# Reading an antibody interface on a UBC core domain

The surface this antibody Fv covers is a patch of loops and neighbouring helices on a eukaryotic UBC core domain-containing protein. Nothing here is measured in a laboratory: every structure and outcome is a computed prediction.

Target sequence: MLLYLGLMTLLGMVVSTFKLTLQFSEDYPNKPPTVRFVSRMFHPNIYADGSICLDILQNQWSPIYDVAAILTSIQSLLCDPNPNSPANSEAARMFSENKRDYNRRVREVVEQSWTAD

Starting binder: VH: QVQLVQSGAEVKKPGSSVKVSCKASGGTFSRSAISWVRQAPGQGLEWMGWILPISGYTNYAQKFQGRVIITADESSNTAYMELNSLKSEDTAVYYCAKITYTKYRTGGGYDSEMEAIWGQGTMVTVSS VL: DIVLTQTPLSLPVSLGDQASISCRSSQSLLYSNGNTWFHWYLQKPGQSPKLLIYKVSNRESGVPDRFSGSGSGTDFTLKISRVEAEDLGVYFCSQESSKSGLTFGAGTKLELK

Modelled complex:
């Protein structure tokens, strides 16, 4: 399942679009779907292979969650990194120690999403 | 251990609204769902809906759609349930609950352990 | 929506009796790997519900082994091999799904004759 996740400003404007995949196993909803970013990402909680360190997709899964719950949680994670679950050590370090450089690097990734075609 | 602590009992008139709070104590407010469940005197448990506190995403039971508003404030570790246009039938104990599953490995794959945490309940009485 | 029908609604017993409570789901709760998001709660007077058995047959920590859960698909059973005074109260079955949310049976009151 191929999806596009928009990152929105405070004013509700979409400023970037990231491509991700959801793969539902035969074990769903006993297990969460496998969620992976196809787009290049720079984020403390996103691994180099595009997989996501997010508790509801791991140790806090529940069969009560629908796709919208998963996607809104990922969107919130993009806006609010969890420093206690680093999947990208460089991004996590910058987020913690140099927010200005972190924000610049994130903006570069967002700007690359604008050139997707 | 995380505990869910709810606001105190309320007495309301028909047609008014009630807003019950549920605060996480003894730990951090997790990113998993908080459900609201009510129980009329001598009756069973009735699920009202849930919220994901980090995103504000909600899912309401059909019966309460349009009357219930569930919100959360992650910075204060508190979820809220507001029920509008109260009737005598809304007299009940209102619970918040957090139900989560933690995976662990077994020899043949993965299994999961359930954790269920319920608030102490909030009695809401609707009477003229 | 998924409906859970408990029987009986009232179960009078003497201490030491064996007790059996049934719960039937309007739809199968069985997944391909055998997992089922079906649980039993016990609610004692004046208390919040407490998890007793999760995922059909797994006892919560601290629950005595006189409690056992079983079943598959649509039919589930809670058994108490020897009822003790602390077991009295109302038992609820429950299920979880993204489509129906949490649903509960109407409850079974386990009470002294």
């Amino acid at each position: 399942m191929l999806l596009y996740l928009g990152l929105m400003t405070l004013l509700g404007m979409v400023v970037s679009t990231f491509k991700l995949t959801l793969q539902f196993s035969e074990d769903y909803p006993n297990k969460p779907p496998t969620v992976r970013f196809v787009s290049r990402m720079f984020h403390p909680n996103i691994y180099a292979d595009g997989s996501i360190c997010l508790d509801i997709l791991q140790n806090q899964w529940s069969p009560i969650y629908d796709v919208a719950a998963i996607l809104t949680s990922i969107q919130s994670l993009l806006c609010d990194p969890n420093p206690n679950s680093p999947a990208n050590s460089e991004a996590a370090r910058m987020f913690s120690e140099n927010k200005r450089d972190y924000n610049r690097r994130v903006r570069e990734v967002v700007e690359q999403s604008w050139t997707a075609d | 251990q995380v505990q869910l602590v709810q606001s105190g009992a309320e007495v309301k008139k028909p047609g008014s609204s009630v807003k019950v709070s549920c605060k996480a104590s003894g730990g951090t407010f997790s990113r998993s769902a908080i459900s609201w469940v009510r129980q009329a005197p001598g009756q069973g448990l009735e699920w009202m809906g849930w919220i994901l506190p980090i995103s504000g995403y909600t899912n309401y039971a059909q019966k309460f759609q349009g009357r219930v508003i569930i919100t959360a404030d992650e910075s204060s570790n508190t979820a809220y349930m507001e029920l509008n246009s109260l009737k005598s039938e809304d007299t009940a104990v209102y619970y918040c609950a957090k139900i989560t599953y933690t995976k662990y490995r077994t020899g043949g794959g993965y299994d999961s352990e359930m954790e269920a945490i319920w608030g102490q309940g909030t009695m809401v009485t609707v009477s003229s | 929506d998924i409906v859970l029908t408990q029987t009986p609604l009232s179960l009078p017993v003497s201490l030491g009796d064996q007790a059996s409570i049934s719960c039937r789901s309007s739809q199968s709760l069985l997944y391909s790997n055998g997992n089922t998001w079906f649980h039993w709660y016990l609610q004692k007077p004046g208390q919040s519900p407490k998890l007793l058995i999760y995922k059909v047959s797994n006892r919560e920590s601290g629950v005595p082994d006189r409690f056992s859960g079983s079943g598959s698909g649509t039919d589930f059973t809670l058994k108490i091999s020897r009822v003790e005074a602390e077991d009295l109260g109302v038992y609820f079955c429950s299920q979880e799904s993204s489509k129906s949310g949490l649903t509960f049976g109407a409850g079974t009151k386990l009470e002294l004759k």

Binder residues are marked HC (heavy chain) or LC (light chain), and unmarked residues belong to the target. Numbering runs sequentially along each chain. Each trial mutates the incumbent, the best design so far.

## Trial 1

Problem: Is LC S98K predicted to weaken the interaction with the target?

Solution: Yes, it weakens it. LC S98, in CDR-L3, makes a backbone hydrogen bond with P63 and rests against I64 and D66. The lysine variant cannot be placed reliably, so the cause is unclear.

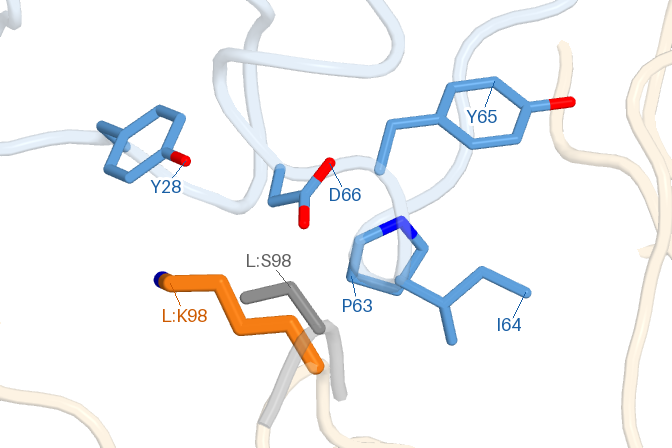
LC S98K near P63, I64 and D66, with the old side chain gray, the new one orange and target residues blue. Dashes in these pictures mark polar contacts in a single prediction; a bond that most other predictions lack is treated as absent in the text.

## Trial 2

Problem: Does HC Y57E with LC Y31N/N33Y/W37K improve predicted recognition?

Solution: No, it worsens, with no dependable pose. HC Y57, in CDR-H2, hydrogen-bonds to D66 and covers A68, A69 and T72, while the LC residues contact D27, P29, N30 and P63. Glutamate might repel D66, but any of these mutations could be responsible.

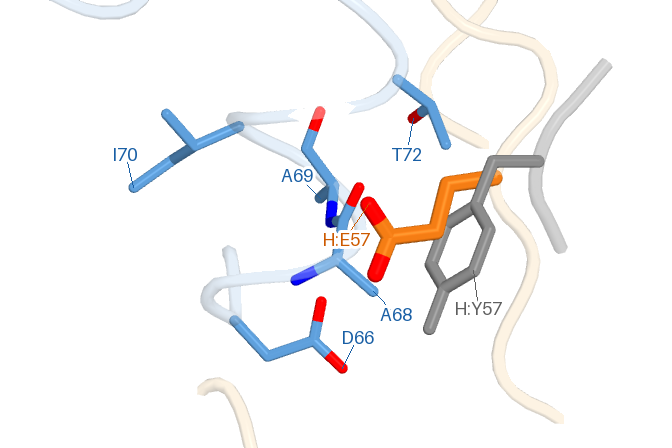
HC Y57E, laid onto the earlier design's pose, beside D66, A69 and T72.

## Trial 3

Problem: Tell me whether LC S97L affects predicted binding.

Solution: It seems to: binding weakens. This CDR-L3 serine only grazes P63 and I64. Leucine may crowd the loop, though the variant's placement is too uncertain to tell.

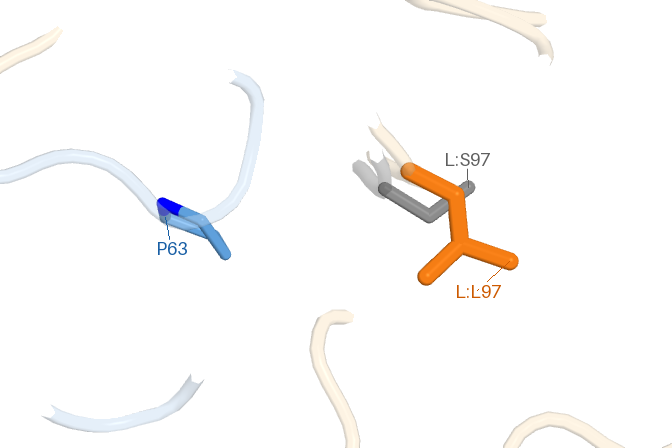
LC S97L beside P63.

## Trial 4

Problem: Does HC Y57H with LC Y31F/S97T/G101S reduce modelled binding?

Solution: Yes, it reduces it, and no clear pose emerges. The tyrosines lie against the D66–T72 stretch and P29 respectively, while LC S97 and LC G101 brush I64. Histidine offers less packing surface than tyrosine, but its share of the loss is unknown.

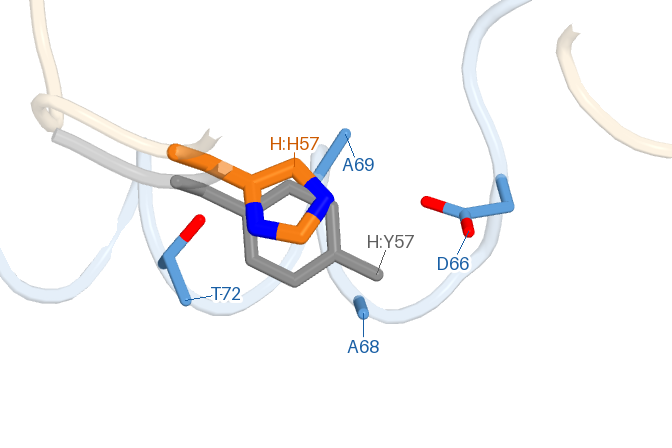
HC Y57H beside D66, A68, A69 and T72.

## Trial 5

Problem: Relative to the incumbent, is HC K103I predicted to bind more tightly or more loosely?

Solution: More tightly, and it becomes the incumbent. The CDR-H3 lysine hardly reaches P32, Q58 and N59, whereas isoleucine packs against K31 and W61. Nonpolar contact, without a positive charge near K31, plausibly explains the gain. Nearby, HC S32 gains a hydrogen bond to Q60, HC Y101 shifts its backbone bond from Q60 to W61, and HC T102 loses its backbone pairing with N59.

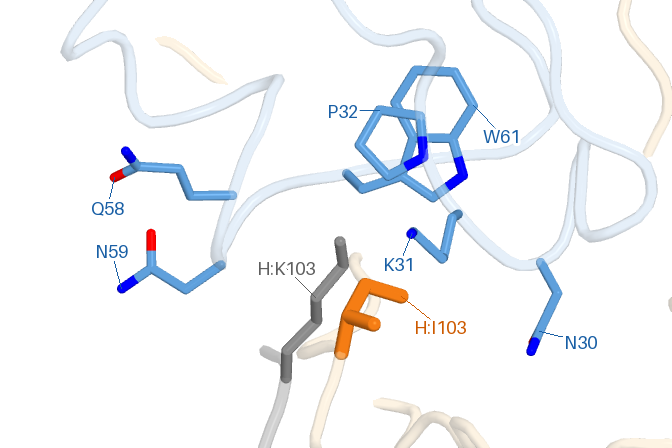
HC K103I among K31, Q58, N59 and W61.

## Trial 6

Problem: Is HC W50I expected to weaken the interaction?

Solution: Yes, severely. The CDR-H2 tryptophan spans I64, Y65 and A69, and the variant has no reliable pose. Isoleucine is also hydrophobic, but probably too small to replace that broad ring.

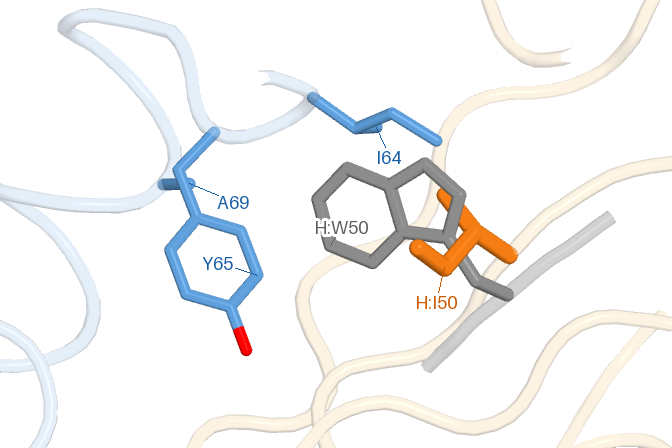
HC W50I beside I64, Y65 and A69.

## Trial 7

Problem: Does HC A33W/N59K with LC W37L/G101I improve computed recognition?

Solution: No, it worsens greatly, leaving the pose unresolved. HC A33, in CDR-H1, sits against Y65 and bonds to it through the backbone, so tryptophan may not fit. However, leucine also removes the LC W37 ring from P29, N30 and P63, and the other mutations add bulk near D66 and I64.

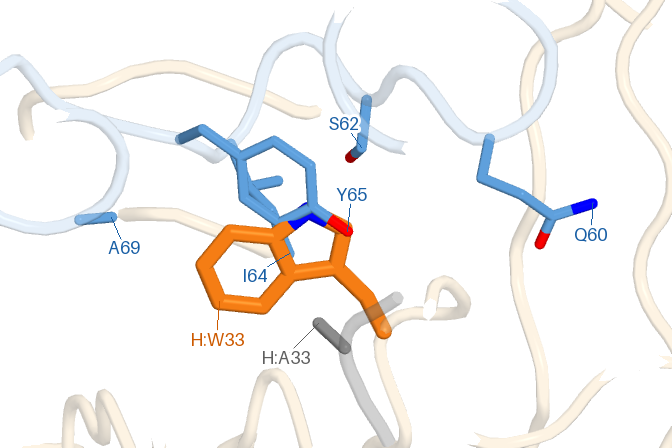
HC A33W, laid onto the earlier design's pose, near Q60, I64 and Y65.

## Trial 8

Problem: Tell me whether LC W37F affects modelled binding.

Solution: It seems to: binding improves, and the mutation is kept. Both rings at this framework position meet P29, N30 and P63, while LC E96 loses its contact with P63. The contacts do not explain the gain.

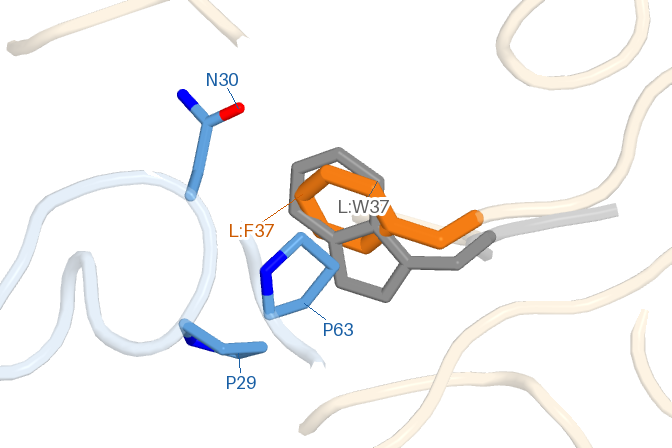
LC W37F beside P29, N30 and P63.

## Trial 9

Problem: Does HC T102S/G109D/D111W with LC N35G reduce predicted binding?

Solution: No, binding holds, and the incumbent stays. Serine keeps the threonine's hydrogen bond to the N59 backbone, and neither HC D109 nor HC W111 steadily touches the target. Glycine gives up most of the LC N35 contact with N30. CDR-H3 also loses hydrogen bonds to N30 and packing on W61, at no evident net cost.

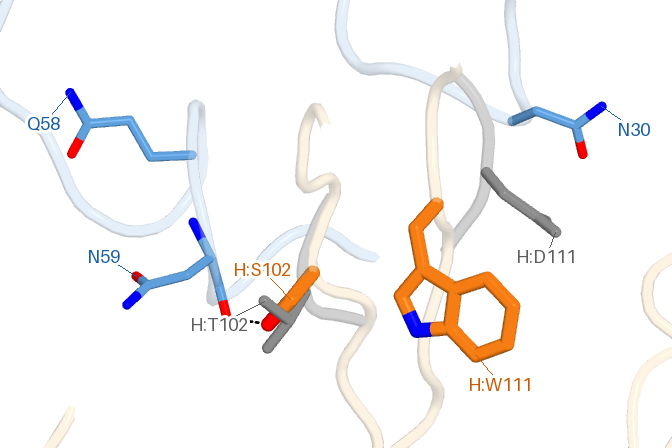
HC T102S/D111W near N30, Q58 and N59.

## Trial 10

Problem: Is HC I54F/T100S with LC Y31L/S98K a tighter or a looser binder in the prediction?

Solution: Tighter, and all these mutations carry forward. HC S100 adds a hydrogen bond to Q60, LC L31 keeps the contact with P29, and HC F54 only skims S76 and D80. LC K98 lies against Y65 and D66, without the serine's backbone bond to P63. Elsewhere, HC R31 bonds to the D80 backbone and LC N33 to D27 and N30, while HC Y110 loses contacts with those last two. No mutation can be credited individually, but LC S98K, unfavorable alone in trial 1, is evidently acceptable in this setting.

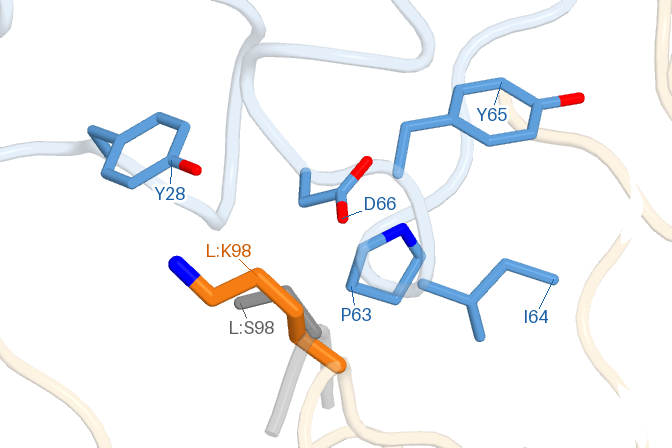
LC S98K beside P63, Y65 and D66.

## Trial 11

Problem: Does HC Y101K weaken the modelled interaction?

Solution: Yes, it does. The CDR-H3 tyrosine packs against W61 and P63, with backbone bonds to Q60 and W61. Lysine retains only the W61 contacts, and HC I103 and LC L31 lose packing too. Despite some new LC contacts, a flexible charged chain appears to support this region less well than the ring.

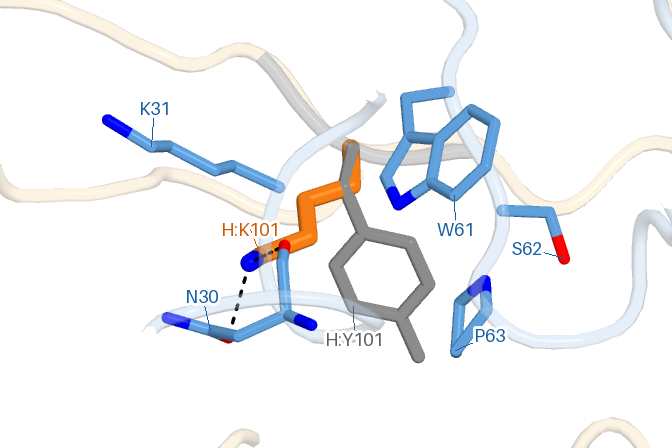
HC Y101K near W61, S62 and P63.

## Trial 12

Problem: Does LC F37W improve predicted recognition?

Solution: No; recognition is essentially unaffected, and phenylalanine stays. Either ring contacts N30 and P63, and LC N35 gains a hydrogen bond to N30. The advantage seen in trial 8 may therefore depend on the surrounding residues.

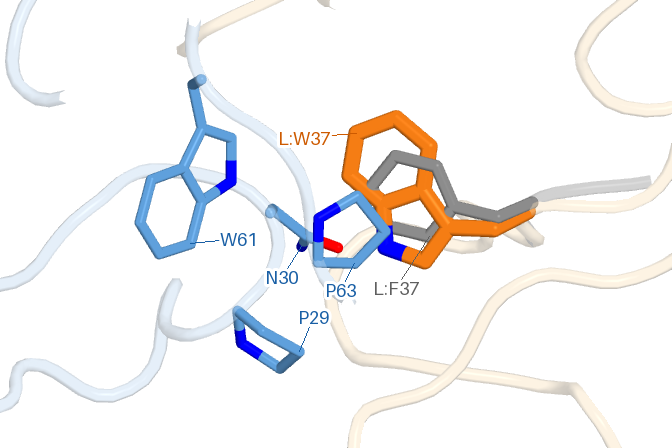
LC F37W beside P29, N30 and P63.

## Trial 13

Problem: Tell me whether HC F54L/Y101E with LC L31P/S32F affects computed binding.

Solution: It seems to: binding weakens sharply, with no trustworthy pose. Glutamate removes the ring from W61 and P63, proline may distort CDR-L1 beside P29, and phenylalanine lacks the LC S32 hydroxyl that bonds to the E26 backbone. HC F54 has little contact to lose. These effects cannot be separated.

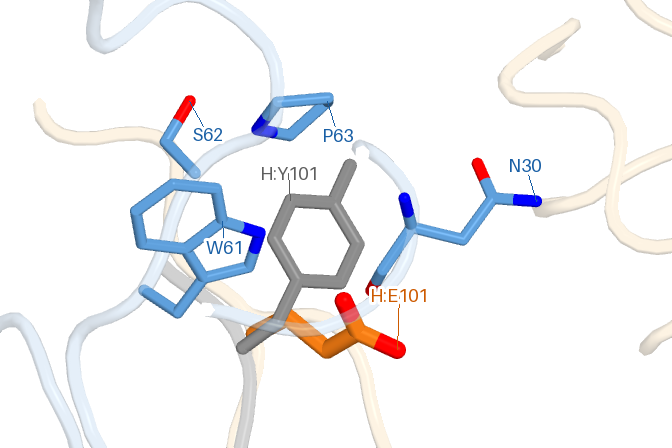
HC Y101E near W61, S62 and P63.

## Trial 14

Problem: Is HC L52R/S55D/Y101F/Y110V expected to reduce binding?

Solution: Yes, greatly, and the variant's position is uncertain. Charges replace CDR-H2 residues that rest on Y65, A69 and T72, plausibly a poor match for that uncharged surface. HC Y101 also loses its hydroxyl, and HC Y110 its ring against K31, so no single cause is established.

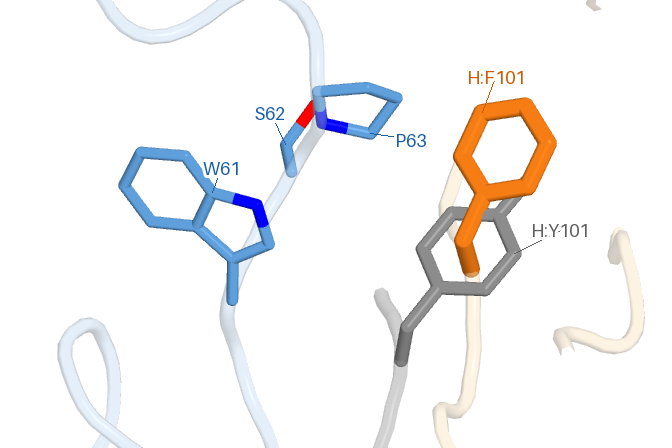
HC Y101F beside W61, S62 and P63.

## Trial 15

Problem: Relative to the incumbent, is HC Y110D predicted to be tighter or looser?

Solution: Neither; affinity is about the same, and tyrosine stays. In CDR-H3, aspartate exchanges packing against K31 for a salt bridge with it, but also approaches the like charge of D27. Attraction and repulsion may cancel.

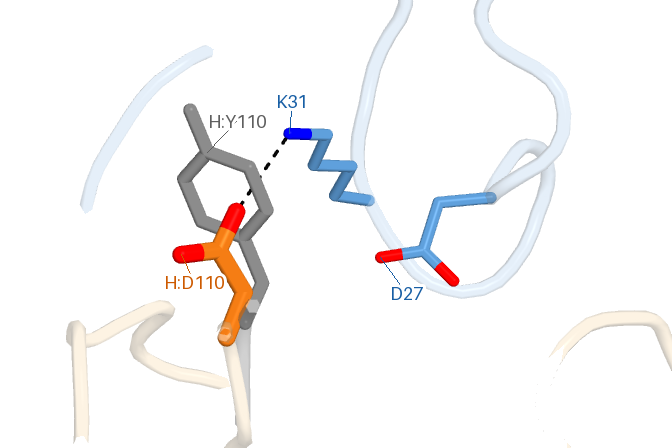
HC Y110D beside D27 and K31.

## Trial 16

Problem: Is HC S30G predicted to weaken the interaction?

Solution: No, the interaction tightens, and glycine is kept. The CDR-H1 serine contacts Q60, whereas glycine merely grazes D55. Meanwhile, HC Y110 gains packing on D27 and N30 and a hydrogen bond to D27. Glycine's backbone freedom may let the binder settle differently, an indirect effect.

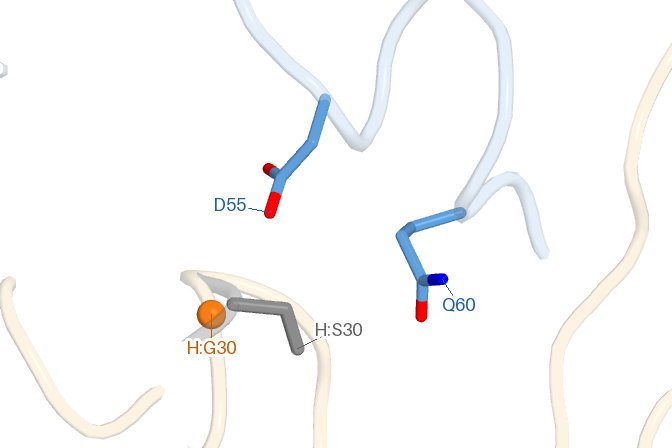
HC S30G near D55 and Q60.

## What the target wants

The best design carries HC S30G/I54F/T100S/K103I and LC Y31L/W37F/S98K. Its modelled interface is confident, and it is predicted to bind far better than the start.

Final binder: VH: QVQLVQSGAEVKKPGSSVKVSCKASGGTFGRSAISWVRQAPGQGLEWMGWILPFSGYTNYAQKFQGRVIITADESSNTAYMELNSLKSEDTAVYYCAKISYTIYRTGGGYDSEMEAIWGQGTMVTVSS VL: DIVLTQTPLSLPVSLGDQASISCRSSQSLLLSNGNTFFHWYLQKPGQSPKLLIYKVSNRESGVPDRFSGSGSGTDFTLKISRVEAEDLGVYFCSQESKKSGLTFGAGTKLELK

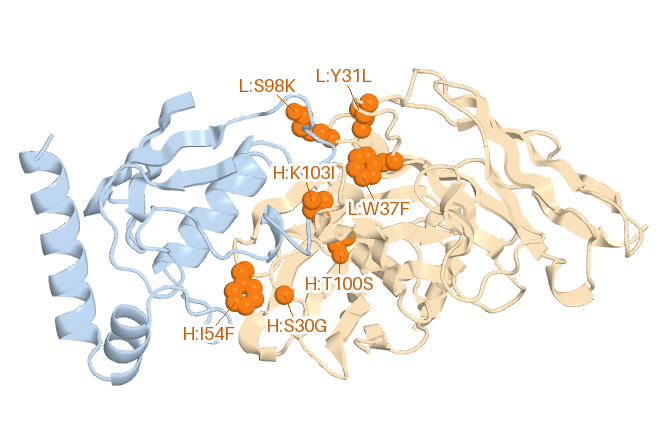
The final complex, with the target pale blue, the binder pale orange and side chains that differ from the start as orange spheres.

The predictions favor broad aromatic rings at HC W50, over I64, Y65 and A69, and at HC Y101, against W61 and P63. They favor a nonpolar side chain at HC I103, beside K31 and W61, and glycine at HC G30. Either phenylalanine or tryptophan serves at LC position 37.

Other features recur in the better models without being tested alone: HC Y57 bonding to D66, compact HC A33 and nonpolar HC L52 against Y65, and small hydrogen-bonding side chains at HC S32 and HC S100 for Q60.

The predictions argue against shrinking HC W50, putting lysine at HC position 101 or 103, or placing leucine at LC position 97. More tentatively, they discourage adding charge to the CDR-H2 packing surface, and they show no net reward for a salt bridge to K31 that brings an acid close to D27.